# Mutational analysis of a minibinder against a Mycobacteroides sensor domain-containing protein

Target, a sensor domain-containing protein from Mycobacteroides: MRGVRLLACGATALALIGCSGKVDHEQQVRDLQRARDNLKKVELTIPDSYSLVSMTYFPEPFVGQGWRSGAFESPTSPPAPILLRGNPIRTEPVACDRIPQRTDPDWLKAGFNCDMPNGRYGVADSMYGISVFTGELPSGKSRIYLRVEGH

Starting minibinder and initial reference: SLLDEIKKNSSLPVEVKVLKGKLRVAIEVIDPDEYPSLKGKKRVKIFDKDDNLVGYFIAPEVFVEDNKLFIKTPDALYVIEA

Here is the predicted structure of the unmutated complex.
């Protein structure tokens, strides 16, 4: 666990106790911009209203293509859509067993659940593997889960 | 050689990458419910002798010739030797 500022007694005694109580806003802005830049390579545009929850990057192994999986948050429900080459990725309500990514570890870590209120799922018409799920949070905000395979 | 002929017949600059060593190739048919636009396409994974993932491709062109596996993407040709 790196970047923790609350505990400094002896370097080797560093613990997770009282991890930083504040998210570094500048780091969050940089991480979101990095995600935007990465997703632009597959012609995806993330709405300006989104904030980044998490993004896990699996760069190409030794050779070939990588993938990435993660989540964003939107202040509205429904959220503004993610765009592929300027066109909204369409979503619709679907049964849980029709969502192949329902076991994606990075979606699950970001709170994905098939039963989220107003859950909608869509797959982009792309040469890449692009899937998205949106659901409503108790706060009335949205969470947007995205998985992209290839580049 | 076949590889030389493939390079000659390419209409665009194609980087050729030869993968040597004892590799295992797993080819999976993409579930059309997962990505309808990729129906009939395949996912290709390459593992080394220790089962580490060392190559990954979604919907590449795949063919076998001269006892070699060829994996073609828009920007590169990958050759896996037996």
């Amino acid at each position: 666990m790196r970047g923790v500022r609350l505990l400094a007694c002896g370097a080797t005694a560093l613990a997770l106790i009282g991890c930083s109580g504040k998210v570094d806003h500048e780091q969050q802005v940089r991480d979101l911009q990095r995600a935007r830049d990465n997703l632009k390579k597959v012609e995806l545009t993330i709405p300006d209203s989104y904030s980044l929850v998490s993004m896990t990057y699996f760069p190409e192994p030794f050779v070939g293509q990588g993938w990435r999986s993660g989540a964003f948050e939107s202040p509205t429900s429904p959220p503004a859509p993610i765009l592929l080459r300027g066109n909204p990725i369409r979503t619709e309500p679907v049964a849980c067993d029709r969502i192949p990514q329902r076991t994606d570890p990075d979606w699950l870590k970001a709170g994905f659940n098939c039963d989220m209120p107003n859950g909608r799922y869509g797959v982009a018409d792309s040469m890449y593997g692009i899937s998205v799920f949106t659901g409503e949070l108790p706060s009335g905000k949205s969470r947007i889960y995205l998985r992209v395979e290839g580049h | 050689s076949l590889l030389d002929e493939i390079k000659k017949n390419s209409s665009l600059p194609v980087e050729v990458k030869v993968l040597k060593g004892k590799l295992r190739v797993a080819i999976e048919v993409i579930d059309p419910d997962e990505y309808p636009s990729l129906k009939g396409k395949k996912r290709v994974k390459i593992f080394d002798k220790d089962d580490n993932l060392v190559g990954y491709f979604i919907a590449p062109e795949v063919f076998v010739e001269d006892n070699k596996l060829f994996i073609k993407t828009p920007d590169a040709l990958y050759v896996i030797e037996a």

All structures and effects on binding reported here came from computation, not experiment.

(1) E34K/P36V/G55L altered three binder residues: Glu34 lay against target Pro100 near the like-charged Glu149, Pro36 touched target Val123, and Gly55 grazed target Pro61 and Val63. The variant was predicted to bind much worse. It could not be placed reliably on the target, and the loss could not be assigned to any one mutation.

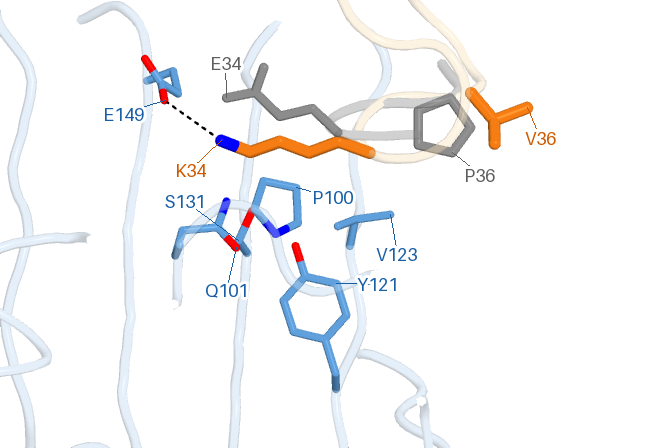
E34K/P36V near target Pro100, Val123 and Glu149, with old side chains in gray, new ones in orange and target residues in blue. Here and below, any dashes link polar atoms that lie close in one sampled model; the discussion ignores those that don't recur across predictions.

(2) V54F enlarged a residue in the binder's fourth strand whose backbone hydrogen-bonded to that of target Phe62 and Val63. The mutation was predicted to be deleterious. No dependable complex emerged, but a bulky ring may have suited this pairing less well than the compact, strand-favoring valine.

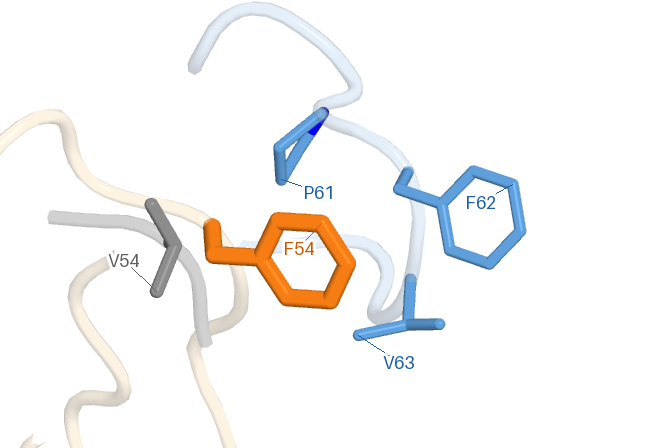
V54F beside target Pro61, Phe62 and Val63.

(3) Y35F/S37P removed two hydroxyls from a binder loop. Tyr35 had contacted target Gly129, Ile130 and Glu149, hydrogen-bonding to the last, while Ser37 had touched target Asp125 and bonded to the Ser126 backbone. By the model, the variant was less likely to bind. Its contacts were uncertain, and losing either hydrogen bond or stiffening the loop could have been responsible.

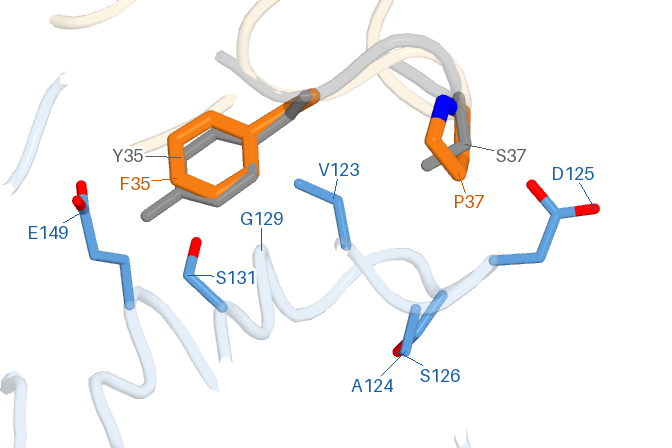
Y35F/S37P with target Asp125, Ser126, Gly129 and Glu149.

(4) E34D shortened the acidic binder residue that rested on target Pro100, close to Glu149. The variant was predicted to bind worse, and its placement was unresolved. Since the charge was unchanged, reach toward target Pro100 may have mattered.

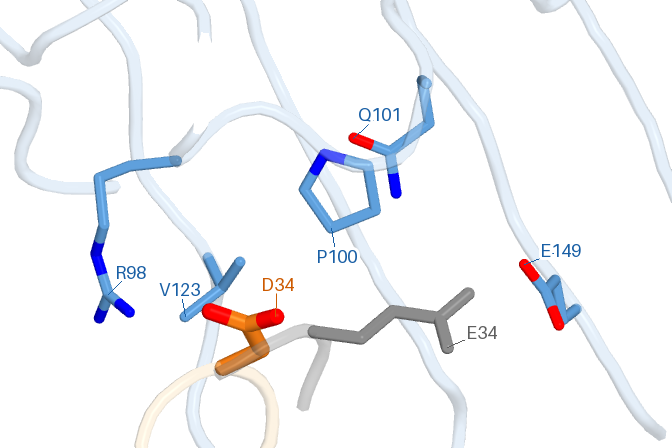
E34D near target Pro100, Gln101 and Glu149.

(5) I58L replaced a fourth-strand binder residue that contacted target Glu149 and made a backbone hydrogen bond to target Gln65. The mutation was predicted to be neutral and was not retained. Leu58 kept both interactions and also reached target Tyr128 and Gly150, suggesting that either aliphatic isomer sufficed and the extra contacts added little.

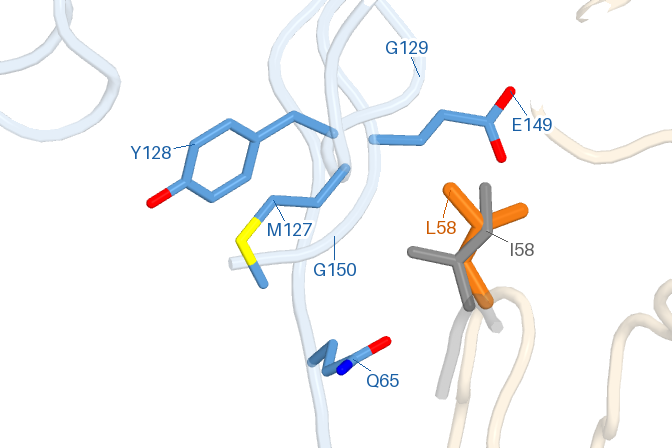
I58L with target Gln65, Tyr128, Glu149 and Gly150.

(6) Y35L substituted an aliphatic side chain for the binder tyrosine that lay on target Gly129 and Ile130 and bonded to Glu149. Worse binding was predicted, with no well-defined complex. Leucine presumably reproduced neither the flat ring surface nor the hydrogen bond.

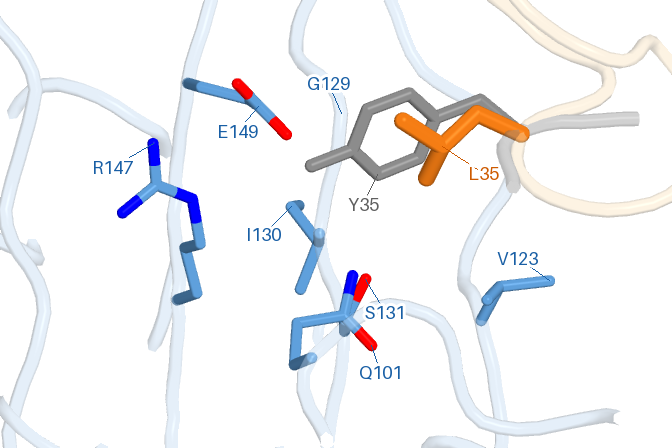
Y35L beside target Gly129, Ile130 and Glu149.

(7) L2A/K45Y changed residues in the binder's first helix and third strand, neither of which touched the target consistently. The variant was predicted to bind better and became the reference. The new residues also made no lasting target contact, and binder Tyr56 stopped packing against target Gln65, so the contacts did not explain the gain.

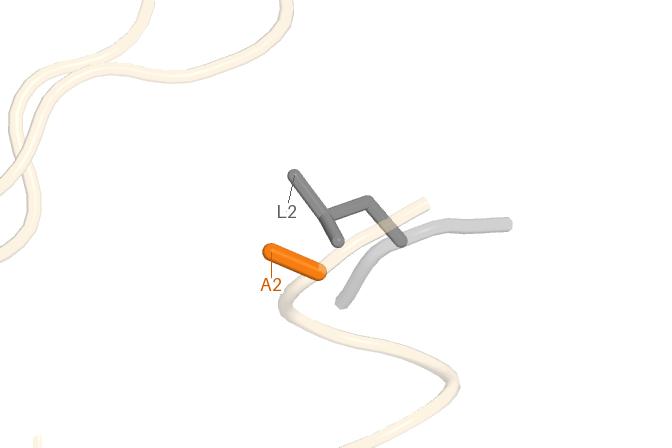
L2A, with no target residue close enough to be drawn.

(8) L38S/V54W altered binder Leu38, which leaned on target Met127, and Val54, which paired with the backbone of target Val63. The combination was predicted to be strongly deleterious and gave no trustworthy binding geometry. Bulk at position 54 may have hindered strand pairing, as suggested for V54F, although removing the hydrophobic leucine could also have contributed.

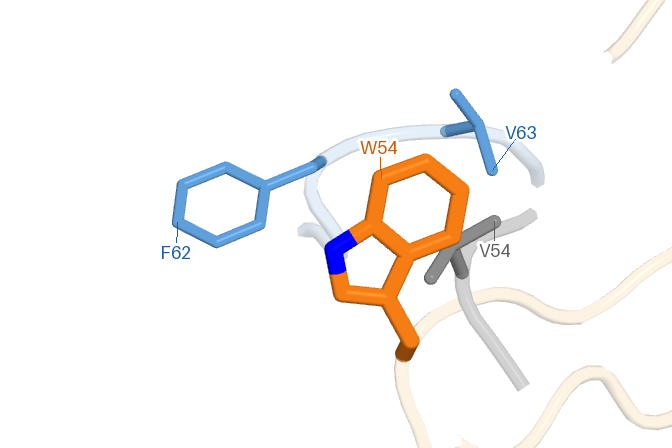
V54W beside target Phe62 and Val63.

(9) L38A/Y56H/F57S reduced three binder side chains. Leu38 had touched target Met127, and Phe57 target Gly64. Tyr56 had contacted target Phe62 and Trp67, bonded to Glu149 and paired with the Val63 and Gln65 backbones. The model made this variant far less likely to bind and left its orientation undetermined. The combined loss of nonpolar surface was a plausible cause.

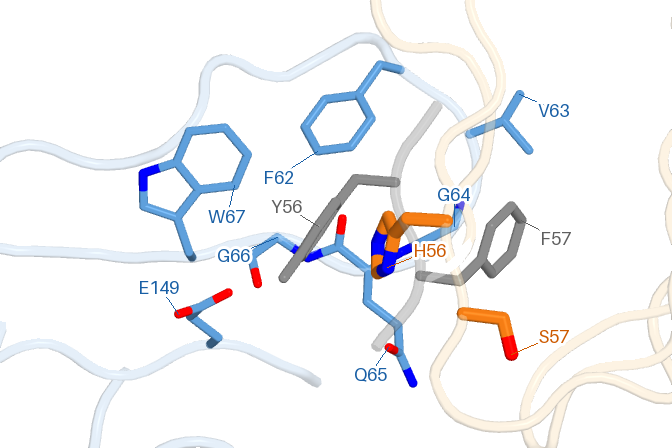
Y56H/F57S superposed on the reference pose, with target Phe62, Gly64, Trp67 and Glu149.

(10) L38A/L53M/Y78F changed binder Leu38, against target Met127; Leu53, against target Phe58 and Trp67; and Tyr78, against target Val63 and Gly64. Much worse binding was predicted, and new contacts could not be assigned. Every variant that shortened Leu38 fared poorly, but each carried other mutations, so its role remained unproven.

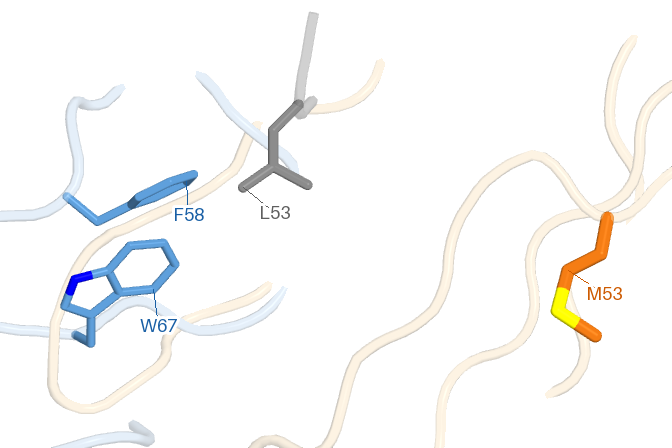
L53M superposed on the reference pose, with target Phe58 and Trp67.

(11) F57Y added a hydroxyl to the binder ring that covered target Gly64. This mutation was predicted to be strongly deleterious. The model settled on no clear arrangement, but the site may have lacked room for a longer side chain or a partner for its polar tip.

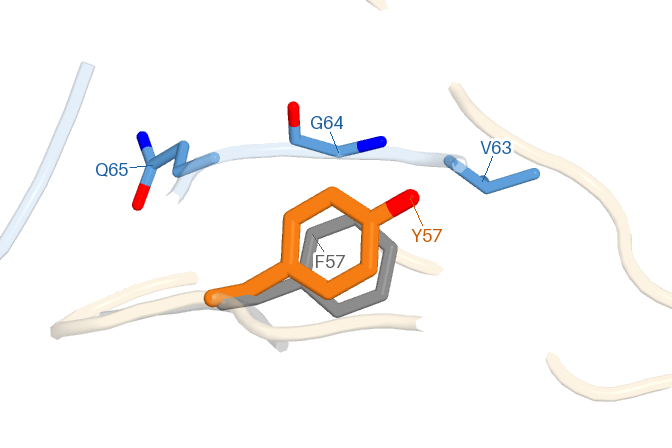
F57Y near target Val63, Gly64 and Gln65.

(12) Y35N put a small amide in place of binder Tyr35, which contacted target Val123, Gly129 and Ile130 and bonded to Glu149. The variant was predicted to bind far worse and could not be positioned with certainty. Hydrogen-bonding ability without the ring's length and surface was apparently insufficient.

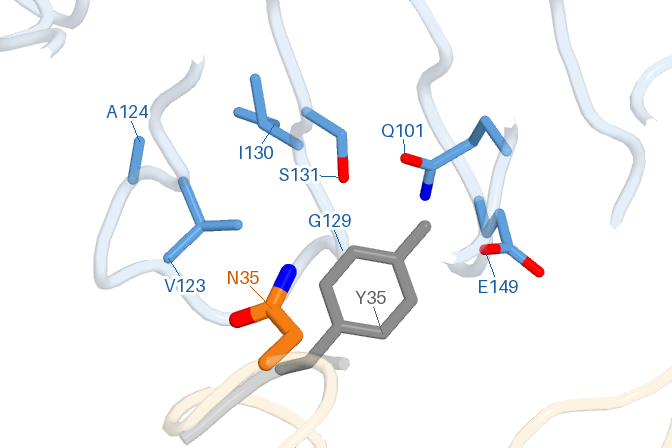
Y35N with target Val123, Gly129, Ile130 and Glu149.

(13) I58S introduced a small polar residue where binder Ile58 touched target Glu149 and bonded through its backbone to target Gln65. By the model, binding became much less likely, with no credible complex to inspect. Given that leucine had been tolerated, the position seemed to need nonpolar bulk as well as a backbone bond.

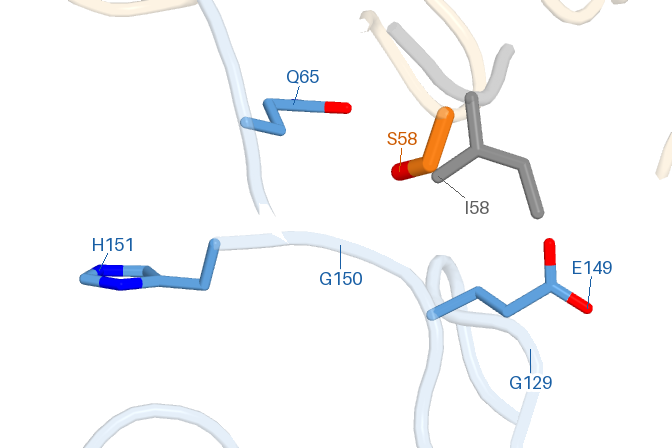
I58S superposed on the reference pose, with target Gln65, Glu149 and Gly150.

(14) Y56F removed the hydroxyl from binder Tyr56, which bonded to target Glu149 and sat against target Phe62 and Trp67. The mutation was predicted to be beneficial and was carried forward. Phe56 preserved the backbone pairing with target Val63 and Gln65 and contacted target Phe62, Gln65, Gly66, Trp67 and Glu149. Binder Tyr35 no longer packed against target Glu149 but still bonded to it. The hydroxyl's bond may not have repaid the cost of shedding water, leaving the plain ring a better fit.

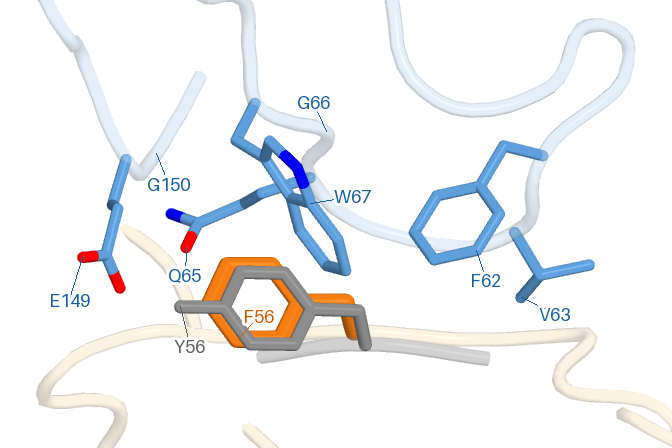
Y56F among target Phe62, Gln65, Gly66, Trp67 and Glu149.

(15) Y35T placed a short, branched alcohol where binder Tyr35 spanned target Val123, Gly129 and Ile130 and bonded to Glu149. The variant was predicted to bind much worse, and its interface was ill-defined. As with leucine and asparagine, the likely deficit was the long aromatic side chain that both packed and positioned a hydroxyl.

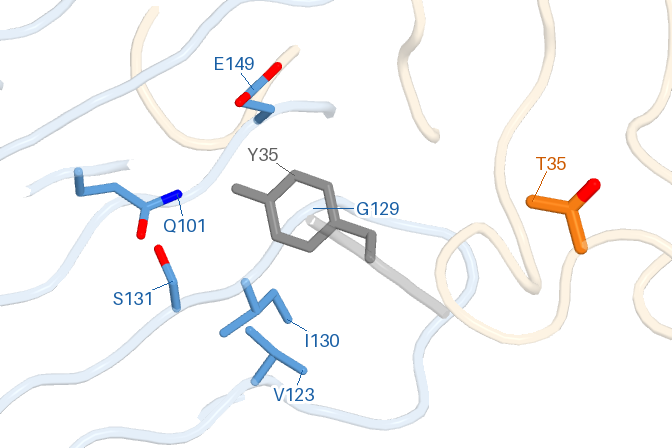
Y35T superposed on the reference pose, with target Val123, Gly129, Ile130 and Glu149.

(16) S37N lengthened the binder loop residue that touched target Asp125 and bonded to the Ser126 backbone. Better binding was predicted, and the variant became the reference. Asn37 hydrogen-bonded to the backbones of target Ala124, Ser126 and Tyr128, probably because an amide offered both donor and acceptor groups to this loop. Binder Tyr35 regained its packing against target Glu149, and binder Pro36 replaced it against target Val123.

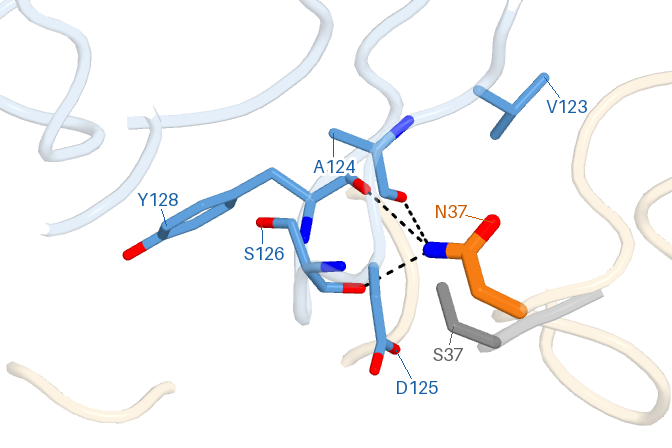
S37N beside target Ala124, Asp125, Ser126 and Tyr128.

(17) N37G/I46V/F57L changed binder Asn37, bonded to target Ala124, Ser126 and Tyr128; Ile46, which had no persistent target contact; and Phe57, against target Val63 and Gly64. By the model, the variant was more likely to bind, and it was retained. The binder shifted on the target: Gly37 made a backbone hydrogen bond to target Asp125, Val46 reached target Val63, and Leu57 contacted target Gly64 and His151. Binder Leu19 gained contact with target Phe62, and binder Glu34 bonded to target Gln101. Binder Tyr35 left target Glu149 and took over from Pro36 against target Val123. The smaller side chains may have allowed a better seating, but no mutation could be credited alone.

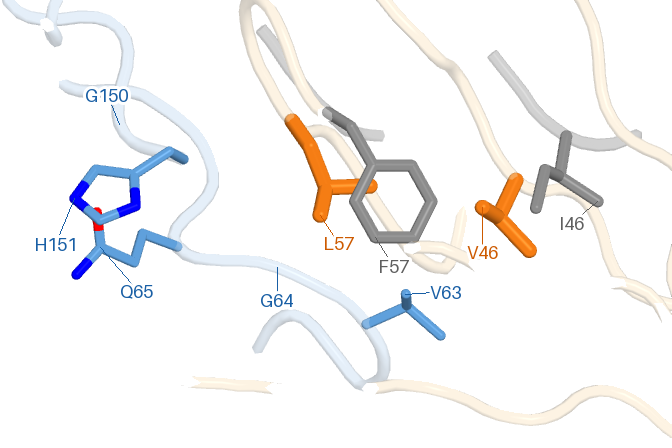
I46V/F57L with target Val63, Gly64 and His151.

The best design was variant 17, which carried L2A/S37G/K45Y/I46V/Y56F/F57L relative to the start. It was predicted to bind far better than the starting minibinder, with a confidently modelled interface.

Final sequence: SALDEIKKNSSLPVEVKVLKGKLRVAIEVIDPDEYPGLKGKKRVYVFDKDDNLVGFLIAPEVFVEDNKLFIKTPDALYVIEA

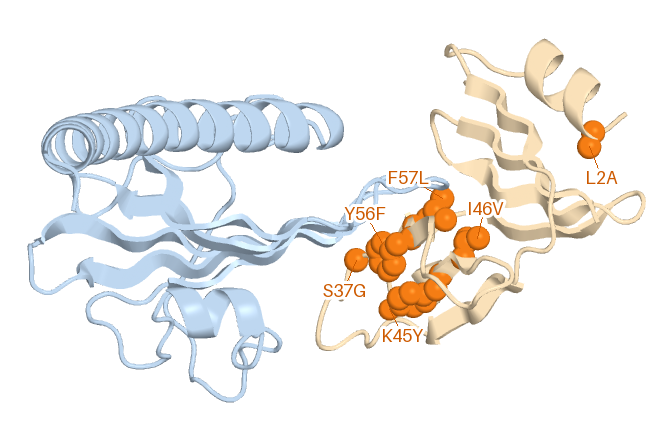
The final complex, with the target in pale blue, the binder in pale orange and side chains that differ from the start as orange spheres.

Overall, the predictions favored a binder strand that paired with the backbone of the target's Phe62–Gly66 loop and Gly150 and carried nonpolar side chains. These were a compact valine at position 54, phenylalanine at 56 against target Phe58 and Trp67, phenylalanine or leucine at 57 over target Gly64, and isoleucine or leucine at 58 against target Glu149. In the final model, binder Leu19, Val46, Leu53 and Tyr78 added surrounding contacts, and binder Arg43 formed a salt bridge with target Glu149, although none was tested alone.

In the binder loop, the predictions favored glutamate over aspartate at 34 and tyrosine at 35, which finally lay across target Val123, Asp125, Gly129 and Ile130 and bonded to Gly129 and Ser131. Position 37 suited a hydrogen bond to the target loop around Asp125, through asparagine or, alongside other mutations, a glycine backbone. The predictions disfavored nonaromatic residues at 35, aromatic bulk at 54, a ring hydroxyl at 56 or especially 57, a small polar residue at 58 and, less certainly, shortening of Leu38.